# Reading a minibinder interface on a DmmA-like domain

The surface this binder covered combined a methionine-rich helix, an exposed strand bearing phenylalanines, and loops with acidic side chains. It belongs to a Bacillaceae protein annotated as containing a dimethylamine monooxygenase subunit DmmA-like C-terminal domain.

Target sequence: MKASTSPTYVPNKRKYLFVGDQAGMSILMPLMQKALKEDTPFEAVFTGDREETDLTSWLQSQKMGCYLYIAMNWDALTLMMKTAGACGFSEEEAQYIGHGVKEIRVFCCRCHHVTTVYEHLSGGKVTCRSCQVLLTVSDHYSPRRESYLGYITSGGAKE

Starting minibinder, 77 residues: NNTRLKNIARYLIAYLNSGEGKDLPIKAQEVYDEMRKLGIKESSKEFQAIAAAIKAKGAKNKEEHITALKELLDSLN

Predicted structure:
């Protein structure tokens, strides 16, 4: 599953489903406007009005041919992506849009501690909170660890 | 048969929940014309709820507008 910061309108769907928090609704409104112009039915759910179980039931009630857009703060988006996947929405049937400050997790190659930082503040370097070594954040992401590899670029790495 | 009016109501609810801007980009006259085609009188609670949401001038009344629009959606089923 992959998230972005900006949605792309996919035309010619039978029905659109929009899920968003407050800023997510602002992100999704241009898409809703396009669906409105095309007279394509859509539903929209404001996450402030619903608990997770109600949203899951709503997604499960949808017939085939729905295209799903979810726009939420990054900290809530991962759970929503998992929920949509569990309800049967494939990568070709959905887009996931994150907003706000994004945290990333960096695995220390030296002590195996995971340090969480704000992505825009890291600058590609993170000091491990446990052993204080300076790590370079690699492009290698481990889905199992839910983190990027942090490595040492000079002699002594992995010692 | 009520797809366009349902979509308009859902769009207005999303607008009010977004907290963005006071004016909607939807042409108000097109919305009013659609309601008249469905036989919805201008004096009705439903017509007034949509008209108020289009104007977006009662920010302190956001929840009342959302409630009225949800009642409209229920009535169209």

All structures and binding outcomes here were predicted by computer, not measured. Each trial made one binder mutation in the working design, meaning the best so far, and was compared with it. Only improvements were carried forward.

## 1. T to D at position 3

With D at position 3, predicted affinity held steady. In helix 1, binder T3 had rested against target P41, whereas aspartate made no lasting contact, suggesting that this contact was dispensable.

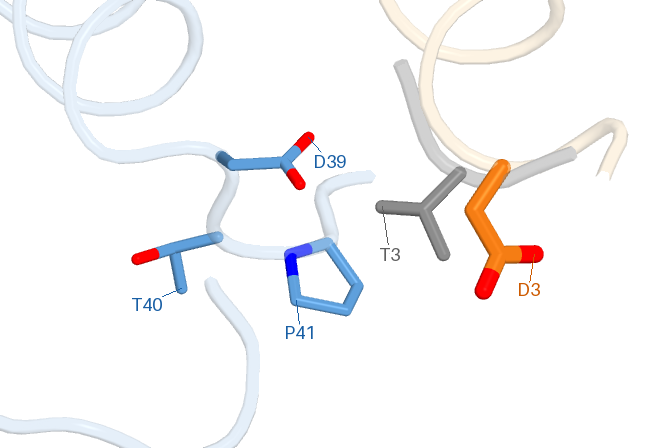
T to D at position 3 beside target D39, T40 and P41, with the old side chain gray, the new one orange and the target blue. These views use one predicted model apiece and draw its polar contacts as dashes; only those that persist from model to model count as bonds in the text.

## 2. K to P at position 70

As for P at position 70, the model had it binding far more loosely. Binder K70, in helix 4, had formed a salt bridge with target D49. Proline removed that pairing and may also have strained the helix, since it lacks a backbone NH.

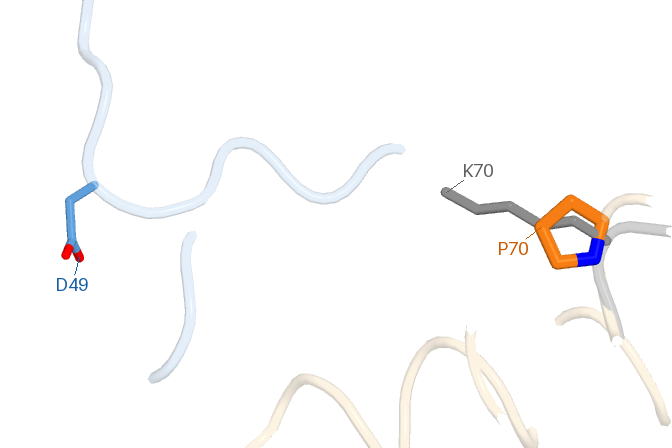
K to P at position 70, with target D49.

## 3. E to S at position 34

With serine at position 34, binding was expected to increase, and this became the working design. Neither residue at this helix 2 position engaged the target, and binder I26 lost contact with target L36. The contacts did not explain the gain.

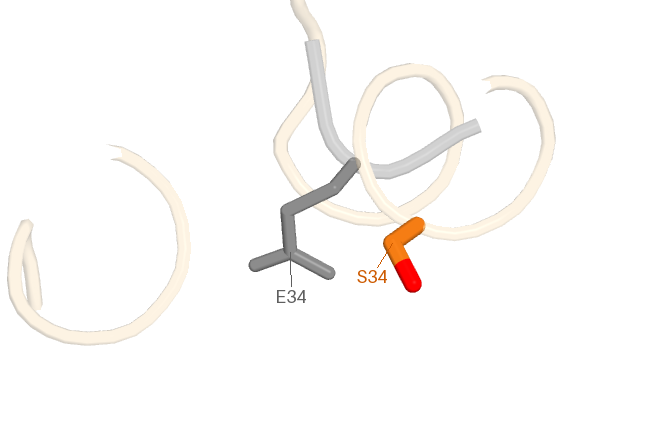
E to S at position 34, with no target residue close enough to draw.

## 4. N to P at position 7

The predicted verdict on P at position 7 was strongly destabilizing for binding. Binder N7 had touched target F42 and hydrogen-bonded to the backbone of T40 and F42. Proline touched target L36 and F42 but made no such bonds, and binder T3 left target P41. Losing the amide probably hurt, perhaps along with distortion of helix 1.

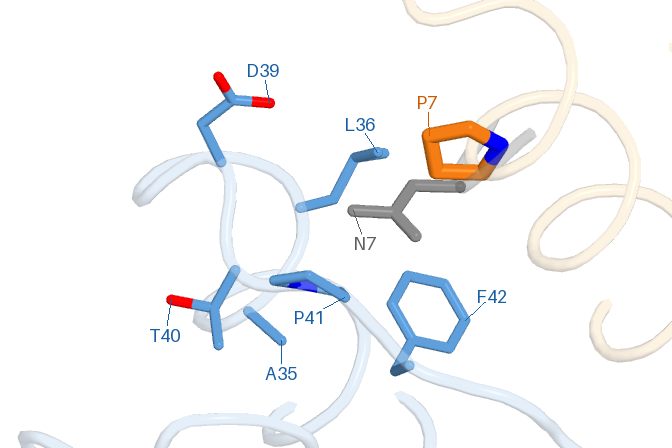
N to P at position 7, with target L36, T40 and F42.

## 5. S to P at position 18

Proline at position 18 sent predicted affinity sharply down. Binder S18, late in helix 1, had nestled against target M25 and S26, while proline only grazed Q22. Binder E20 also lost its hydrogen bond to target S26. New contacts from binder N7 and A14 apparently could not compensate.

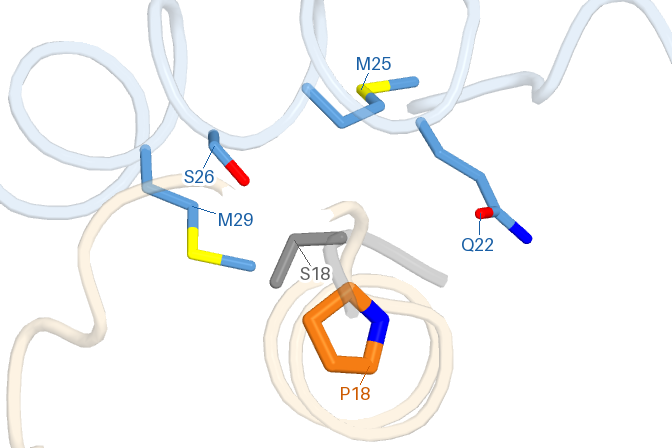
S to P at position 18, with target Q22, M25 and S26.

## 6. S to Y at position 18

Regarding Y at position 18, modelled binding was much looser. Tyrosine reached target Q22, M25 and F46, with a backbone hydrogen bond to S26. However, binder N17, E20 and K70 lost their interactions with target F46, S26 and D49, respectively. The ring probably needed more room than serine's site offered.

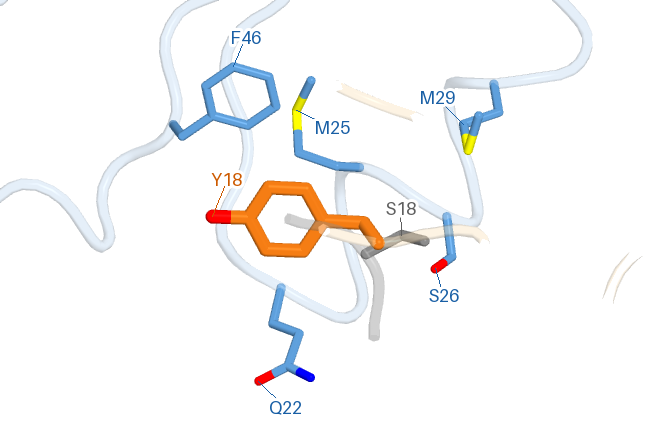
S to Y at position 18, with target Q22, M25, S26 and F46.

## 7. N to Q at position 7

With glutamine at position 7, binding was expected to stay level. The longer amide still touched target F42 and bonded to the T40 backbone, though no longer to that of F42. Binder R4 and L38 gained interactions while T3 and E20 lost some. Retaining an amide plausibly made this mutation tolerable.

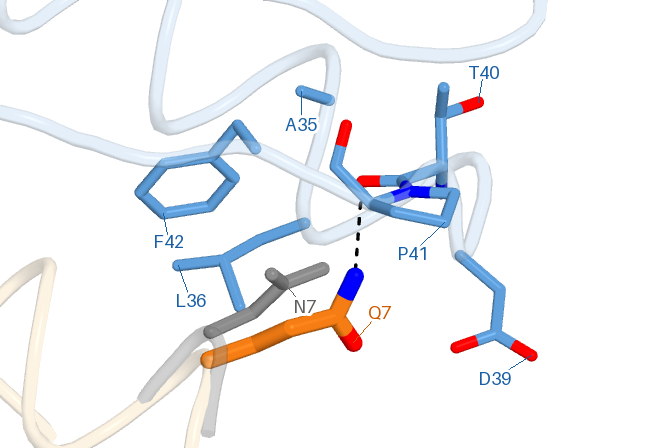
N to Q at position 7, with target T40 and F42.

## 8. N to F at position 7

Phenylalanine at position 7 was computed to be severely destabilizing for binding. The model could not place this variant reliably, so its contacts were unknown. A bulky ring cannot reproduce asparagine's hydrogen bonds to the target backbone, which was a likely cause.

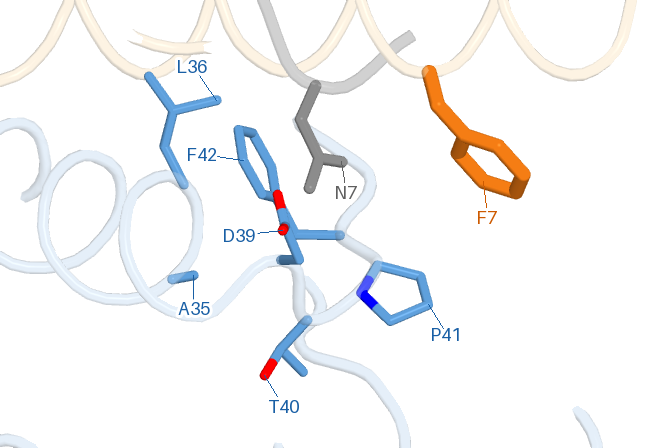
N to F at position 7, laid onto the earlier design's pose near target T40 and F42.

## 9. N to A at position 17

When position 17 became alanine, predicted affinity fell. Like binder N17, alanine touched target F46, but neighboring binder S18 lost contact with target M25. The shorter side chain may have supported this end of helix 1 less well.

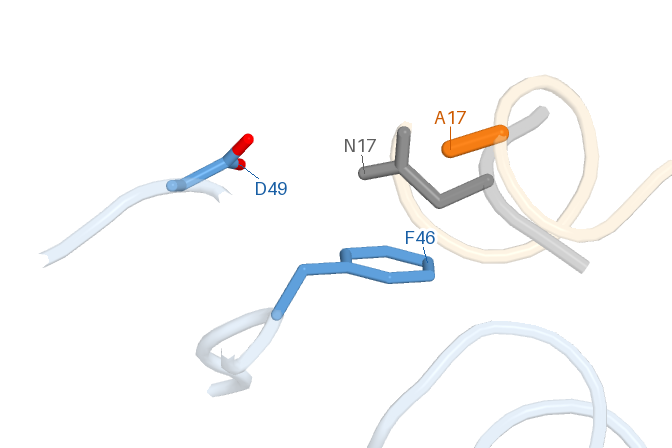
N to A at position 17, with target F46 and D49.

## 10. A to R at position 14

As for R at position 14, it was predicted to bind much like the working design. Binder A14 had sat against target M32. In a shifted pose, arginine lay against target F46, formed a salt bridge with D49 and hydrogen-bonded to T53. Binder T3 and N7 gained contacts, but R4 lost its salt bridge to target D39, and binder R10 and Y11 lost some packing. Gains and losses seemingly cancelled.

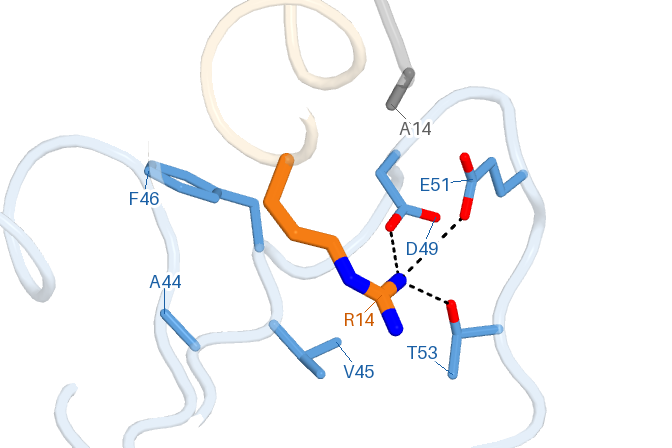
A to R at position 14 near target F46, D49 and T53, with the old binder laid onto the new pose.

## 11. S to T at position 18

With threonine at position 18, binding was expected to decrease. It kept serine's contacts with target M25 and S26 and added F46, so the contacts alone did not explain the drop. Even an extra methyl may have crowded the site.

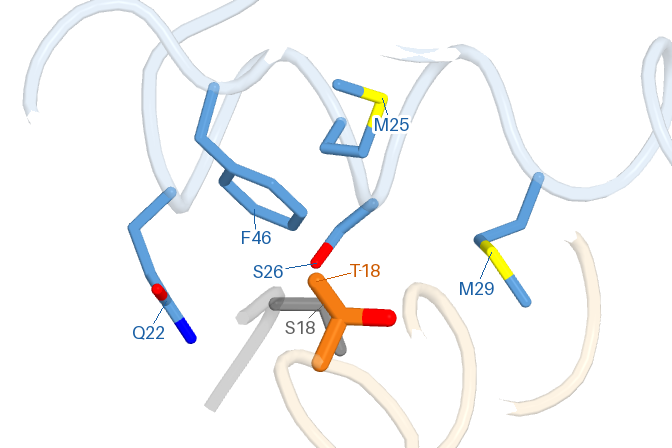
S to T at position 18, with target M25, S26 and F46.

## 12. N to Y at position 17

Tyrosine at position 17 was predicted to stabilize binding and joined S34 in the working design. It kept asparagine's contact with target F46 and added a hydrogen bond to D49. Binder N7 and L38 picked up target L36 and Q33, respectively, while binder E20 lost its bond to target S26. A ring tipped with a hydroxyl plausibly suited this aromatic and acidic patch, where alanine had offered little.

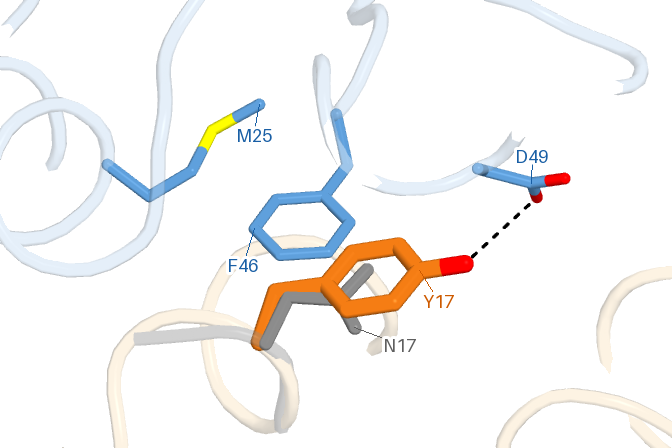
N to Y at position 17, with target M25, F46 and D49.

## 13. E to Q at position 63

Glutamine at position 63 lowered predicted affinity. Neither residue at this helix 4 position contacted the target. Binder E20 regained its bond to target S26, but binder N7 left target L36, binder Y11 lost a hydrogen bond to target Q33, and binder L38 left Q33 too. The effect was presumably indirect.

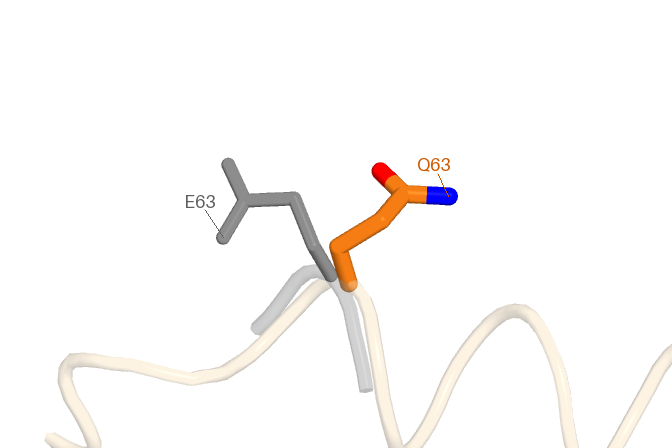
E to Q at position 63, with no target residue close enough to draw.

## 14. K to V at position 27

Regarding V at position 27, modelled binding was about as tight as before. This binder loop position stayed clear of the target with either residue, consistent with its charge mattering little.

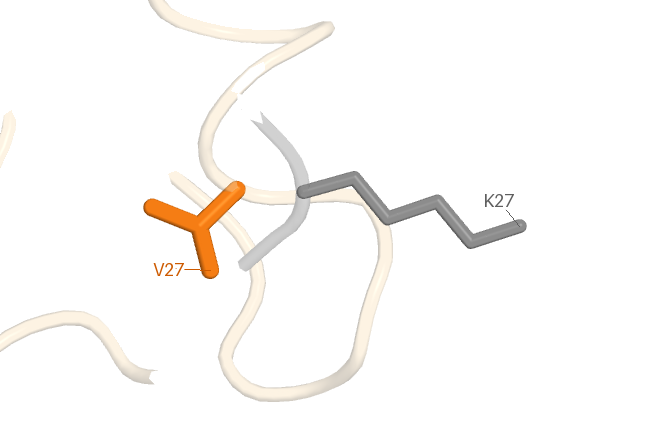
K to V at position 27, with no target residue close enough to draw.

## 15. E to H at position 20

With histidine at position 20, binding was expected to remain level. Binder E20, in a loop, had been touching target Q22. Histidine made no persistent contact, and binder N7 lost target L36. Both contacts appeared expendable.

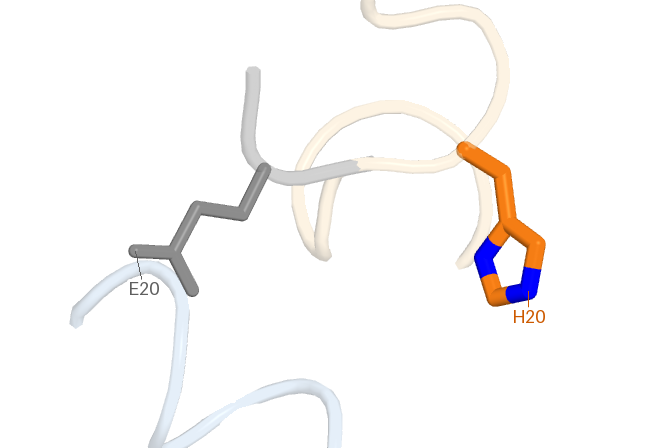
E to H at position 20, with the old binder laid onto the new pose and no target residue close enough to draw.

## 16. Y to S at position 11

Serine at position 11 was computed to be neutral for binding. Binder Y11 had covered target M29, M32, Q33 and L36 and hydrogen-bonded to Q33, whereas serine just brushed M32 and F42. Binder L38 replaced N7 against target L36, but the contacts did not really explain why losing the ring cost so little.

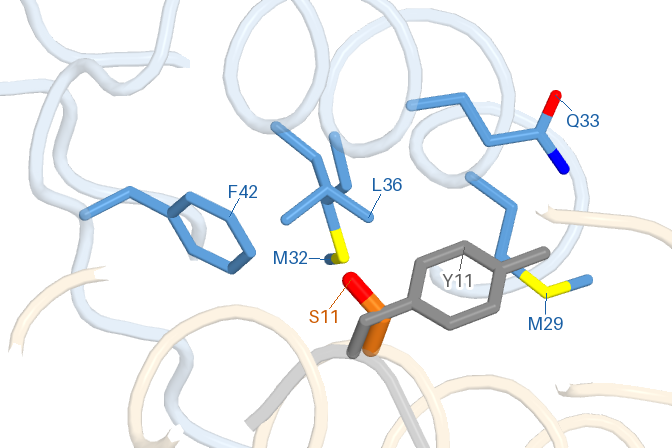
Y to S at position 11, with target M29, M32, Q33, L36 and F42.

## 17. N to F at position 7

Phenylalanine at position 7, now alongside Y17, made predicted affinity plunge. Again the model found no trustworthy placement. Tyrosine's gain apparently could not offset losing binder N7, with its bonds to the target T40 and F42 backbone.

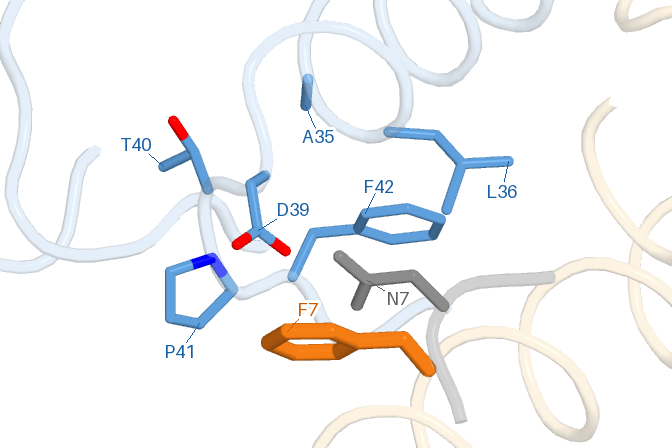
N to F at position 7, with target L36, T40 and F42.

## 18. S to E at position 18

As for E at position 18, predicted binding was far weaker. Glutamate hydrogen-bonded to target S26, made a backbone hydrogen bond with Q22 and touched M29, but gave up serine's contact with M25. Its length and charge probably fitted this tight spot poorly.

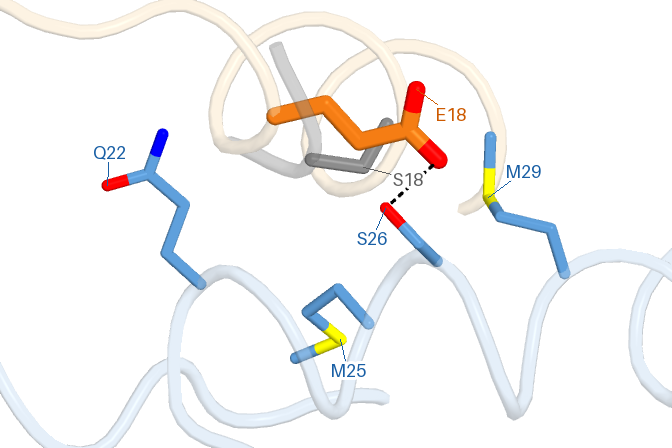
S to E at position 18, with target Q22, M25, S26 and M29.

## What this target wants

The best design came from trial 12 and carried E to S at position 34 and N to Y at position 17. Its interface was modelled confidently, with better predicted binding than the start.

Final sequence: NNTRLKNIARYLIAYLYSGEGKDLPIKAQEVYDSMRKLGIKESSKEFQAIAAAIKAKGAKNKEEHITALKELLDSLN

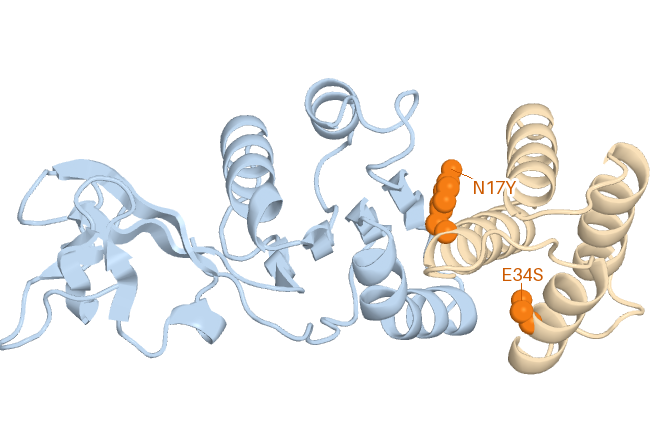
The final complex, with the target pale blue, the binder pale orange and the mutated side chains at positions 17 and 34 as orange spheres.

Binder helix 1 carried most of the interface. The predictions favored an amide, N or Q, at position 7 to bond with the target backbone, tyrosine at 17 for target F46 and D49, and a small serine at 18 against target M25 and S26. In helix 4, they favored keeping K70, finally paired with target D49 and E52, although only proline was tried there. Away from the interface, they preferred S34 and E63, for unclear reasons.

Binder positions 3, 11, 14, 20 and 27 each tolerated the mutation tried, while R4, R10, Y15 and L38 touched the target but went untested. The predictions argued against proline at binder positions 7, 18 and 70, phenylalanine at 7, alanine at 17, and every larger side chain tried at 18.